User: A tyrosine on a target helix lies in the middle of this site, with polar and greasy side chains around it. The target is a DinB family protein from Alteromonas, and the binder is a 72-residue minibinder.

Target: MTTSAATPPVDSFLAPVHHANIILKSLSNEQYDAIPPGPFNSSIGEHIRHILDHYQALMLGLGAAYIDYNQRARHSSVESDLSMALTYWEQVSEWLANLSEQEHEKKLKVVTEHNTVWSTLGRELSFVSSHAIHHFAFIKQLAAAFAVSLPSHVGVAPATLKSQQA

Starting binder: QNKKFLKILLILFRKYLKKNRKKYSPKGMTPHQRKTFYRFMVLQFVSELEEEKGLKLTREEIKAFMKFHEKQ

Predicted structure:
Amino acid sequence: MTTSAATPPVDSFLAPVHHANIILKSLSNEQYDAIPPGPFNSSIGEHIRHILDHYQALMLGLGAAYIDYNQRARHSSVESDLSMALTYWEQVSEWLANLSEQEHEKKLKVVTEHNTVWSTLGRELSFVSSHAIHHFAFIKQLAAAFAVSLPSHVGVAPATLKSQQA
Amino acid sequence: QNKKFLKILLILFRKYLKKNRKKYSPKGMTPHQRKTFYRFMVLQFVSELEEEKGLKLTREEIKAFMKFHEKQ
Repeated sequence: MTTSAATPPVDSFLAPVHHANIILKSLSNEQYDAIPPGPFNSSIGEHIRHILDHYQALMLGLGAAYIDYNQRARHSSVESDLSMALTYWEQVSEWLANLSEQEHEKKLKVVTEHNTVWSTLGRELSFVSSHAIHHFAFIKQLAAAFAVSLPSHVGVAPATLKSQQA
Repeated sequence: QNKKFLKILLILFRKYLKKNRKKYSPKGMTPHQRKTFYRFMVLQFVSELEEEKGLKLTREEIKAFMKFHEKQ
């Protein structure tokens, strides 16, 4: 069991869970599901589903040590259902909070467009975390189109946050 | 009544797991990984149940079912 009961550091693997909870608790289901006014062609729910698809692919692939981020569930209500998204993020949170440091070293094969490559769980968690932060930055713009203001640290890379604290 | 509903869900969930066994398998997972695996499978199952049968579970019902399944 990890000892990460305190507020997670800004660059921990739990930080995207924290960002997701802030975002989801700031929205109505209508705002979550709708394409906002302006130049946008996607909903916040579409971005959240895409992030969760990556976490799910990583988790479900651990048994075989084989990860394909393009393998998607066909029937996912998480894109249109805010309550379902919150429930998914709770399971991601519990999973990540209970990972040991030794588990990060677990060797995995990851499918790319043309081949498979070796990686580790820790490296893939770093990738999925960065991927989530990138989408949260996009989501912040979508939320603004609904006049929903999110805290300034949401969707900002850890390195950028640390340089701004000077 | 909640126990009767949870038992019905368990029968349906076991059928869902069997239907998806080739695509998703807990084989080779640690106990903690298997717990998380089944929780993710419940979420996919509930999404399919809503889409195919129009049965929508609340967040509380989903979590109750996860805990119920883990005790079986």

Reply: All structures and binding effects here are computed, not measured. Each variant makes swaps in the working design, the best binder so far, and is compared with it.

User: Say what F37I/Q44S/I62F does to the interaction. Binder Phe37 rests on target Leu60, Gln44 hydrogen-bonds to Gln56, and Ile62 meets Met84.

Reply: The predicted interaction loosens greatly. No reliable pose emerges, so the contacts cannot explain why.

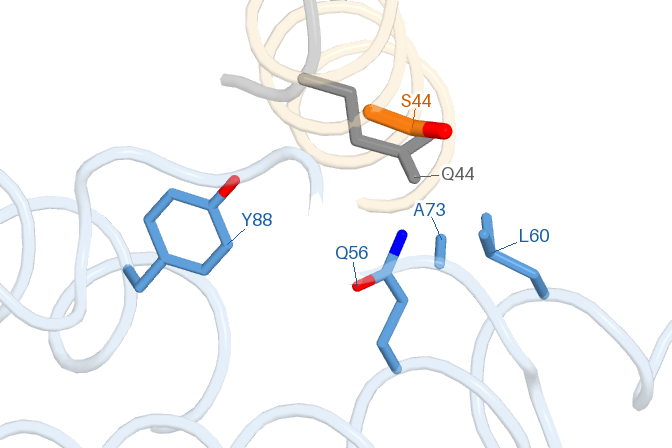
Q44S near target Gln56 and Ala73, with the old side chain gray, the new orange and the target blue. Each close-up shows one of several predicted models, with close polar atoms joined by dashes; some don't hold up in repeat predictions, and the text doesn't count them.

User: Does H32N/F40I make the association less stable? Binder His32 touches target Asn98, and Phe40 covers Gln56, Met59, Leu60, Gln91 and Val92.

Reply: No, predicted stability is about the same. Asn32 hydrogen-bonds to target Asn98, and Ile40 trades Val92 for Tyr88, suggesting this pocket needs no ring.

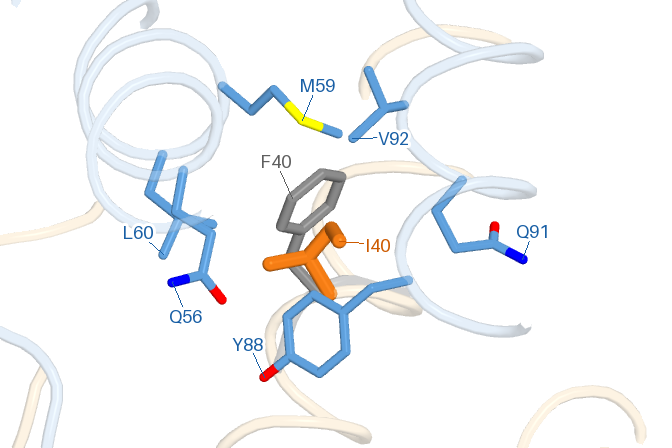
F40I among target Met59, Leu60 and Tyr88.

User: Does R39L/K56A make a weaker binder? Binder Arg39 and Lys56 form salt bridges with target Glu94 and Asp81, respectively.

Reply: Yes, a much weaker one in the model. Both bridges vanish and the pose shifts, though Leu39 still touches target Gln91. Removing two positive charges facing acids probably contributes.

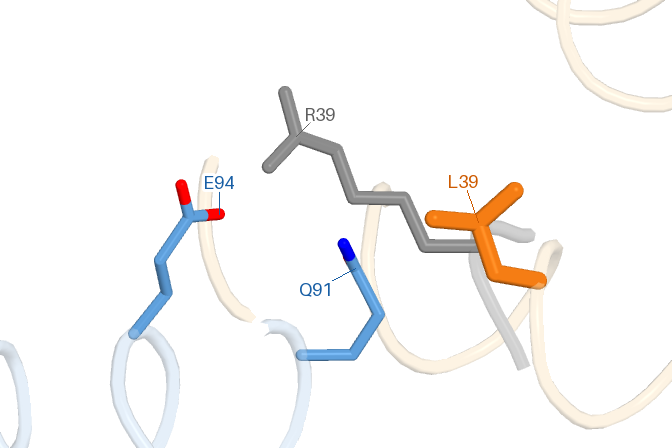
R39L beside target Gln91 and Glu94.

User: What does H32V/E48N do to affinity? Binder His32 lies against target Asn98, while Glu48 grazes His75.

Reply: Predicted affinity holds steady. Val32 keeps its contact and Asn48 has no lasting partner, so both positions seem tolerant. Binder Arg39 loses its salt bridge, perhaps offset by new contacts elsewhere.

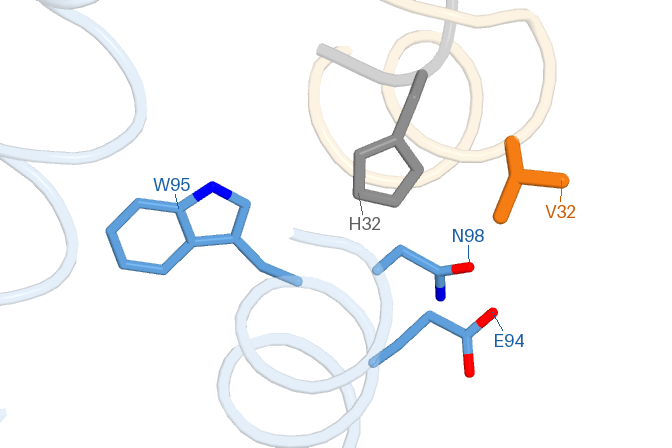
H32V near target Trp95 and Asn98.

User: Say what E50D/R59W/K63E does to the interaction. Binder Glu50 brushes target Ser77, and Arg59 and Lys63 both pair with Glu90.

Reply: The modelled interaction loosens. Asp50 hydrogen-bonds to target Ser76, but Trp59 only skims the surface and Glu63 finds no partner. Leaving target Glu90 unpaired is a plausible cost.

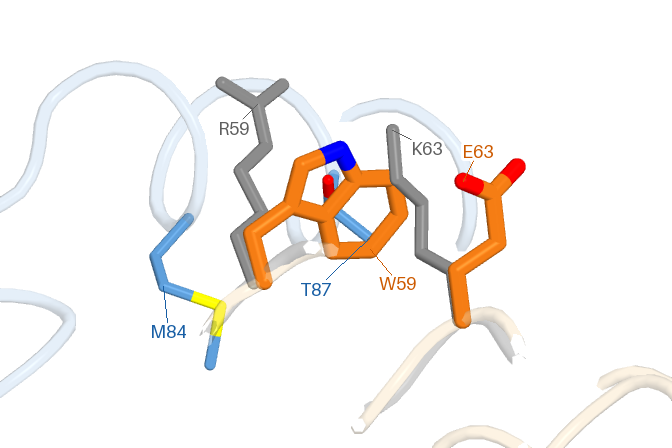
R59W/K63E near target Met84 and Thr87, with the old binder overlaid on the new pose.

User: Does F40I/M66F make the association less stable? Binder Phe40 sits in the pocket by target Met59 and Leu60, and Met66 touches Gln91.

Reply: No, it is predicted to become more stable, and this becomes the working design. Ile40 again reaches target Tyr88, while Phe66 spans Thr87 and Gln91. F40I brought no gain alongside H32N, so the broad ring at 66 may be what helps, though it is never tried alone.

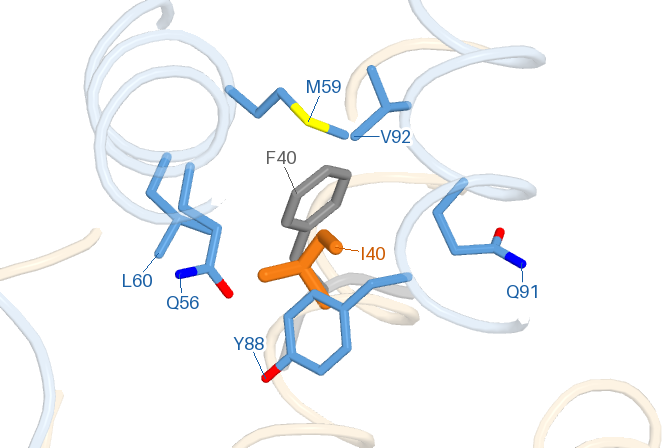
F40I with target Gln56, Tyr88 and Val92.

User: Does M29Q/Q33E make a weaker binder? Binder Met29 lies on target Leu60 and Gly63, and Gln33 hydrogen-bonds to Glu103.

Reply: Yes, the prediction is weaker. Gln29 lets go of target Leu60, and Glu33 gains a salt bridge to Lys106 but sits near Glu103. Repulsion and lost greasy contact may outweigh the bridge.

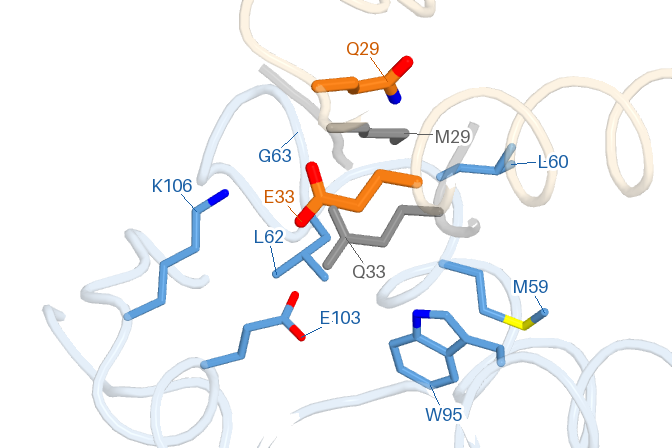
M29Q/Q33E near target Leu60, Glu103 and Lys106.

User: What does Y24L/M29Y/E51I do to affinity? Binder Tyr24 and Met29 both contact target Leu60, while Glu51 skims Arg74 and His75.

Reply: It lowers predicted affinity. Leu24 loses contact, Tyr29 hydrogen-bonds to the backbone of target Leu60, and Ile51 lies along His75 to Ser77. Thinner packing around Leu60 may be responsible.

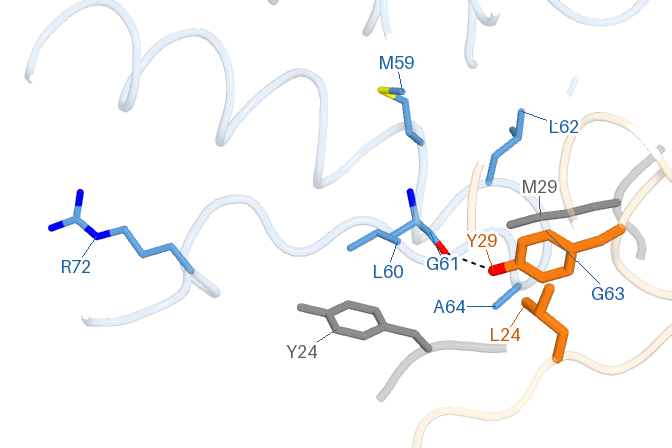
Y24L/M29Y around target Leu60 and Gly63.

User: Say what Q44F/F66T does to the interaction. Binder Gln44 hydrogen-bonds to target Gln56, and Phe66 covers Thr87 and Gln91.

Reply: It loosens in the model. Phe44 touches target Gln56, Leu60 and His75 but cannot form that hydrogen bond, and little Thr66 falls short of the target. Either loss could matter.

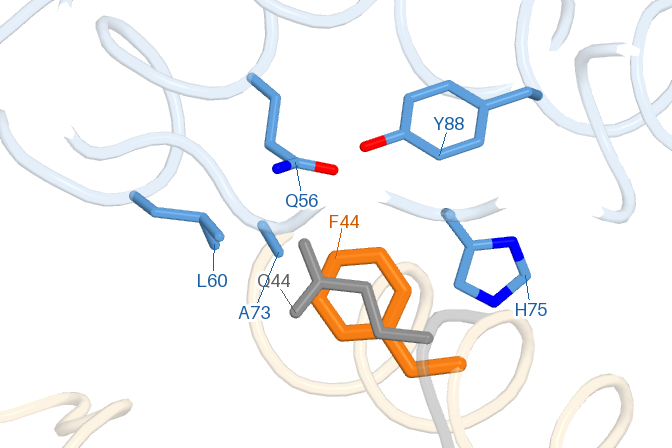
Q44F among target Gln56, Leu60 and His75.

User: Does L43E/E51Q make the association less stable? Binder Leu43 nestles against target Met84, Thr87 and Tyr88, and Glu51 is loosely near His75.

Reply: Yes, predicted stability falls sharply. Gln51 settles on target His75, but Glu43 only grazes Met84. A charge probably suits this largely hydrophobic patch poorly.

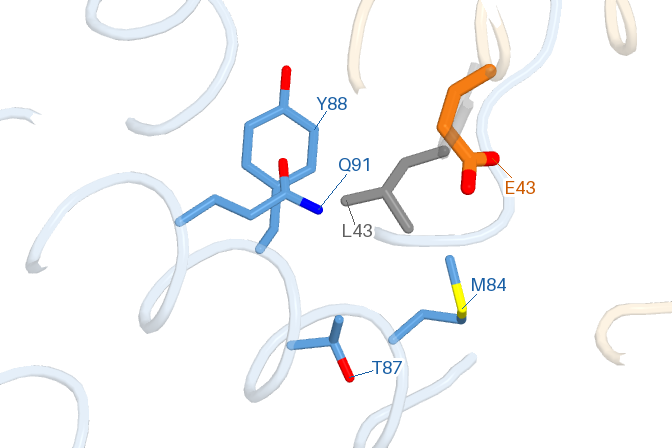
L43E facing target Met84, Thr87 and Tyr88.

User: Does K23Q/H32E make a weaker binder? Binder Lys23 brushes target Gln71, and His32 rests on Asn98.

Reply: Yes, it is predicted to be weaker. Gln23 remains peripheral and Glu32 keeps target Asn98, so these contacts explain little. Binder Met29, Gln33 and Phe66 each lose some packing.

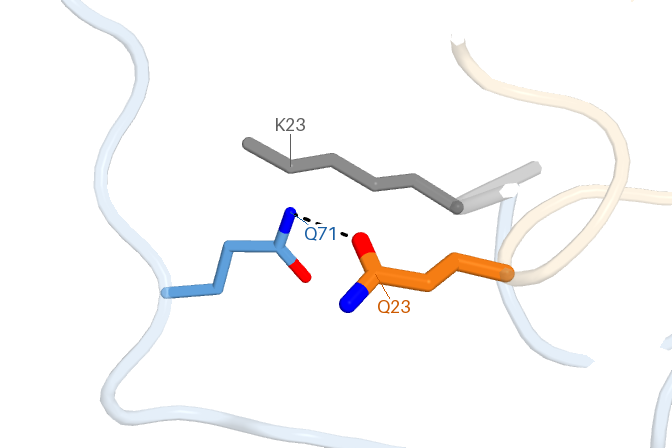
K23Q beside target Gln71.

User: What does F37R/F66S do to affinity? Binder Phe37 leans on target Leu60, and Phe66 on Thr87 and Gln91.

Reply: Computed affinity drops steeply. Arg37 still touches target Leu60, Ser66 disengages, and the salt bridges from binder Lys56 and Lys63 disappear. Replacing two nonpolar rings with polar groups likely costs hydrophobic burial.

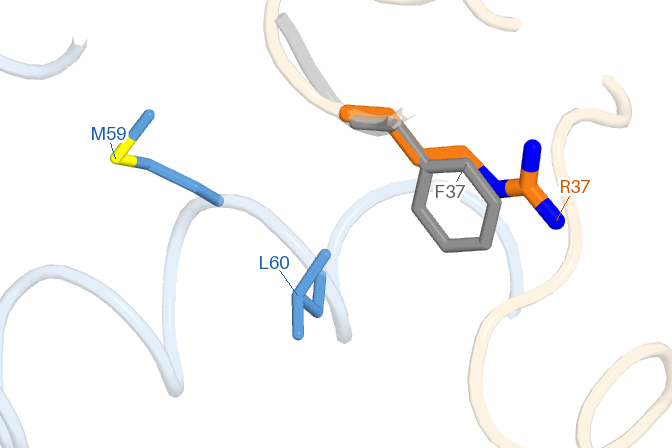
F37R near target Met59 and Leu60.

User: Say what F37Y/L43Y/F66Y does to the interaction. Binder Phe37 meets target Leu60, Leu43 meets Met84, Thr87 and Tyr88, and Phe66 meets Thr87 and Gln91.

Reply: The predicted interaction loosens greatly. Tyr37 and Tyr43 keep the same partners, while Tyr66 only brushes target Gln91. Extra bulk or buried hydroxyls may hurt, but the contacts hardly explain so large a drop.

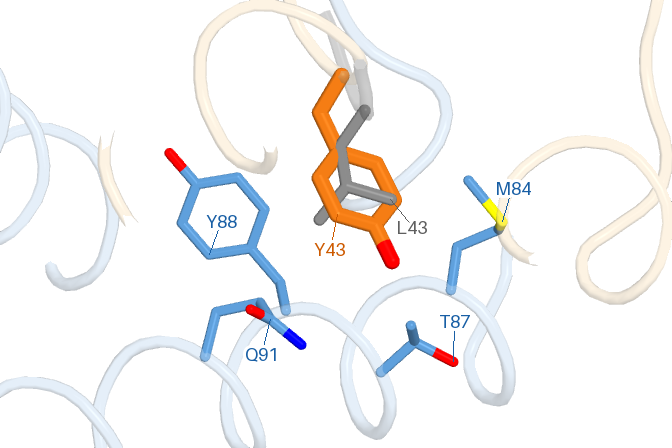
L43Y against target Met84, Thr87 and Tyr88.

User: Does T36Y/Q44R/S47E make the association less stable? Binder Thr36 touches target Trp95, Gln44 hydrogen-bonds to Gln56, and Ser47 to Ser77.

Reply: No, modelled stability rises, and these swaps join the working design. Tyr36 lies across target Gln91, Glu94 and Trp95, hydrogen-bonding to Glu94. Arg44 keeps the Gln56 bond and reaches Leu60 and Ala73. Glu47 hydrogen-bonds to Ser77, Tyr88 and the backbone of Ser77 and Val78. Longer side chains seem to reach more partners, but no single swap can be credited.

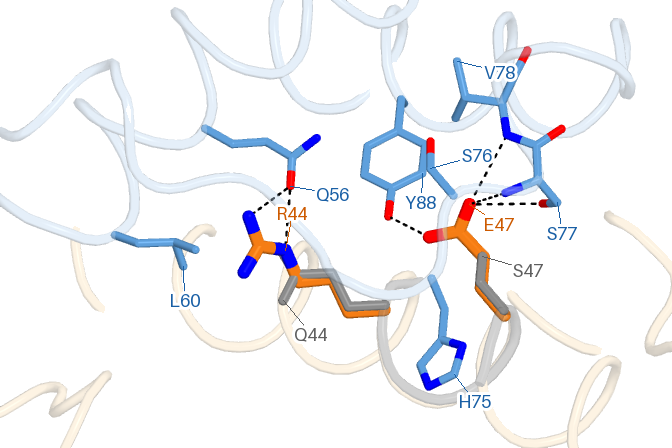
Q44R/S47E with target Gln56, Ser77, Val78 and Tyr88.

User: Does R44H/E50R make a weaker binder? Binder Arg44 hydrogen-bonds to target Gln56, and Glu50 sits near the like-charged Asp81.

Reply: No, predicted binding is about the same, so the working design stays. His44 keeps its bond and Arg50 pairs with target Asp81. Hydrogen bonds lost by binder Glu51 and Arg59 may cancel that benefit.

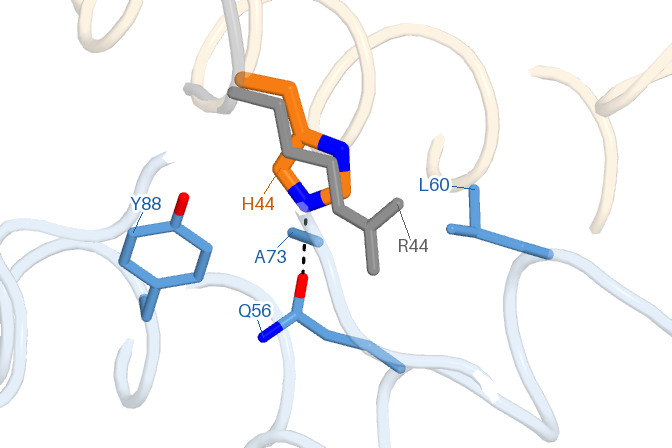
R44H near target Gln56 and Tyr88.

User: What does R39Q/E47N/E51A do to affinity? Binder Arg39 pairs with target Glu94, Glu47 grips Ser77, Val78 and Tyr88, and Glu51 hydrogen-bonds to His75.

Reply: It greatly lowers predicted affinity. Gln39 loses the salt bridge and Ala51 the hydrogen bond. Asn47 still bonds to target Ser77 and Tyr88 but misses the loop backbone. These polar losses probably add up.

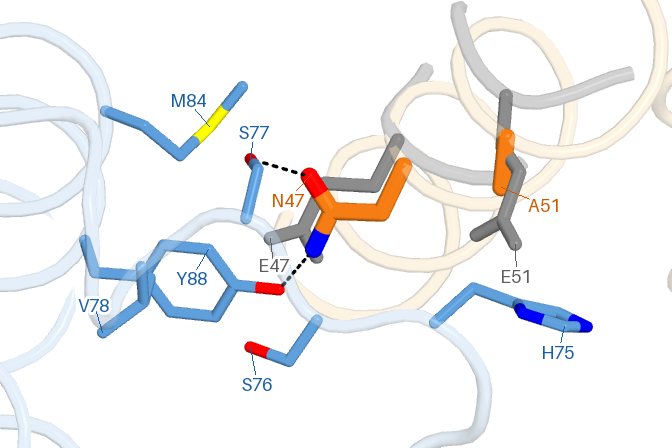
E47N/E51A by target His75, Ser77 and Tyr88.

User: Say what H32V/I40V/R59Y does to the interaction. Binder His32 contacts target Trp95, Asn98 and Leu99, Ile40 spans Leu60 to Tyr88, and Arg59 pairs with Glu90.

Reply: Nothing notable; the modelled interaction holds and the working design stays. Val32 keeps only target Asn98, Val40 gives up Tyr88, and Tyr59 hydrogen-bonds to Glu90. With binder Lys63 still there, a neutral partner at 59 apparently suffices.

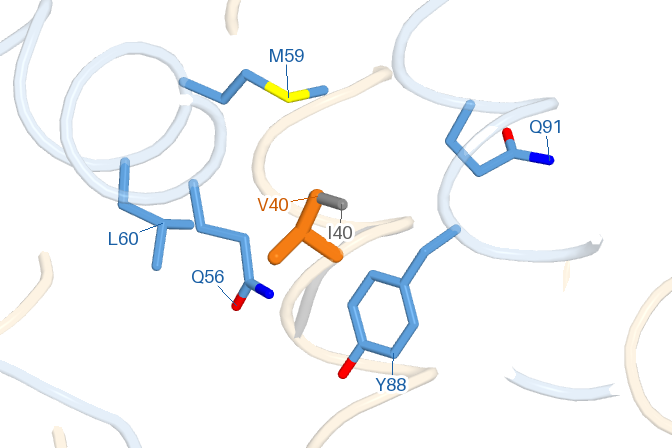
I40V among target Gln56, Met59 and Leu60.

User: Which design comes out best, and what does this target want?

Reply: The best carries T36Y/F40I/Q44R/S47E/M66F and is predicted to bind far better than the start.

Its sequence: QNKKFLKILLILFRKYLKKNRKKYSPKGMTPHQRKYFYRIMVLRFVEELEEEKGLKLTREEIKAFFKFHEKQ

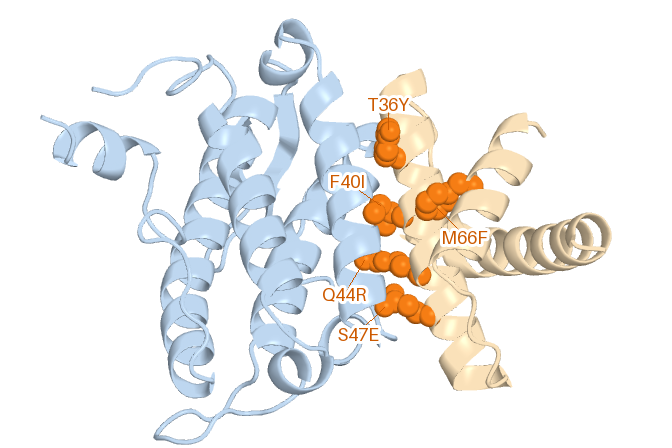
The final complex, target pale blue and binder pale orange, with changed side chains as orange spheres.

The predictions favor a nonpolar core: binder Phe37 on target Leu60, with Tyr24 and Met29 nearby, a hydrophobic residue at 40, Leu43 against Tyr88, and Phe66 over Gln91. Around it they favor polar reach: binder Tyr36 toward target Glu94, a hydrogen-bonding partner for Gln56 at 44, and Glu47 at the Ser77 backbone. Positive charges at binder 39, 56 and 63 suit the target's Glu94, Asp81 and Glu90.

Since swaps come in groups, the cautions are inferences. The predictions disfavor charges or tyrosines at binder 37 and 43, small residues at 66, acids facing target acids, and removing several polar contacts at once.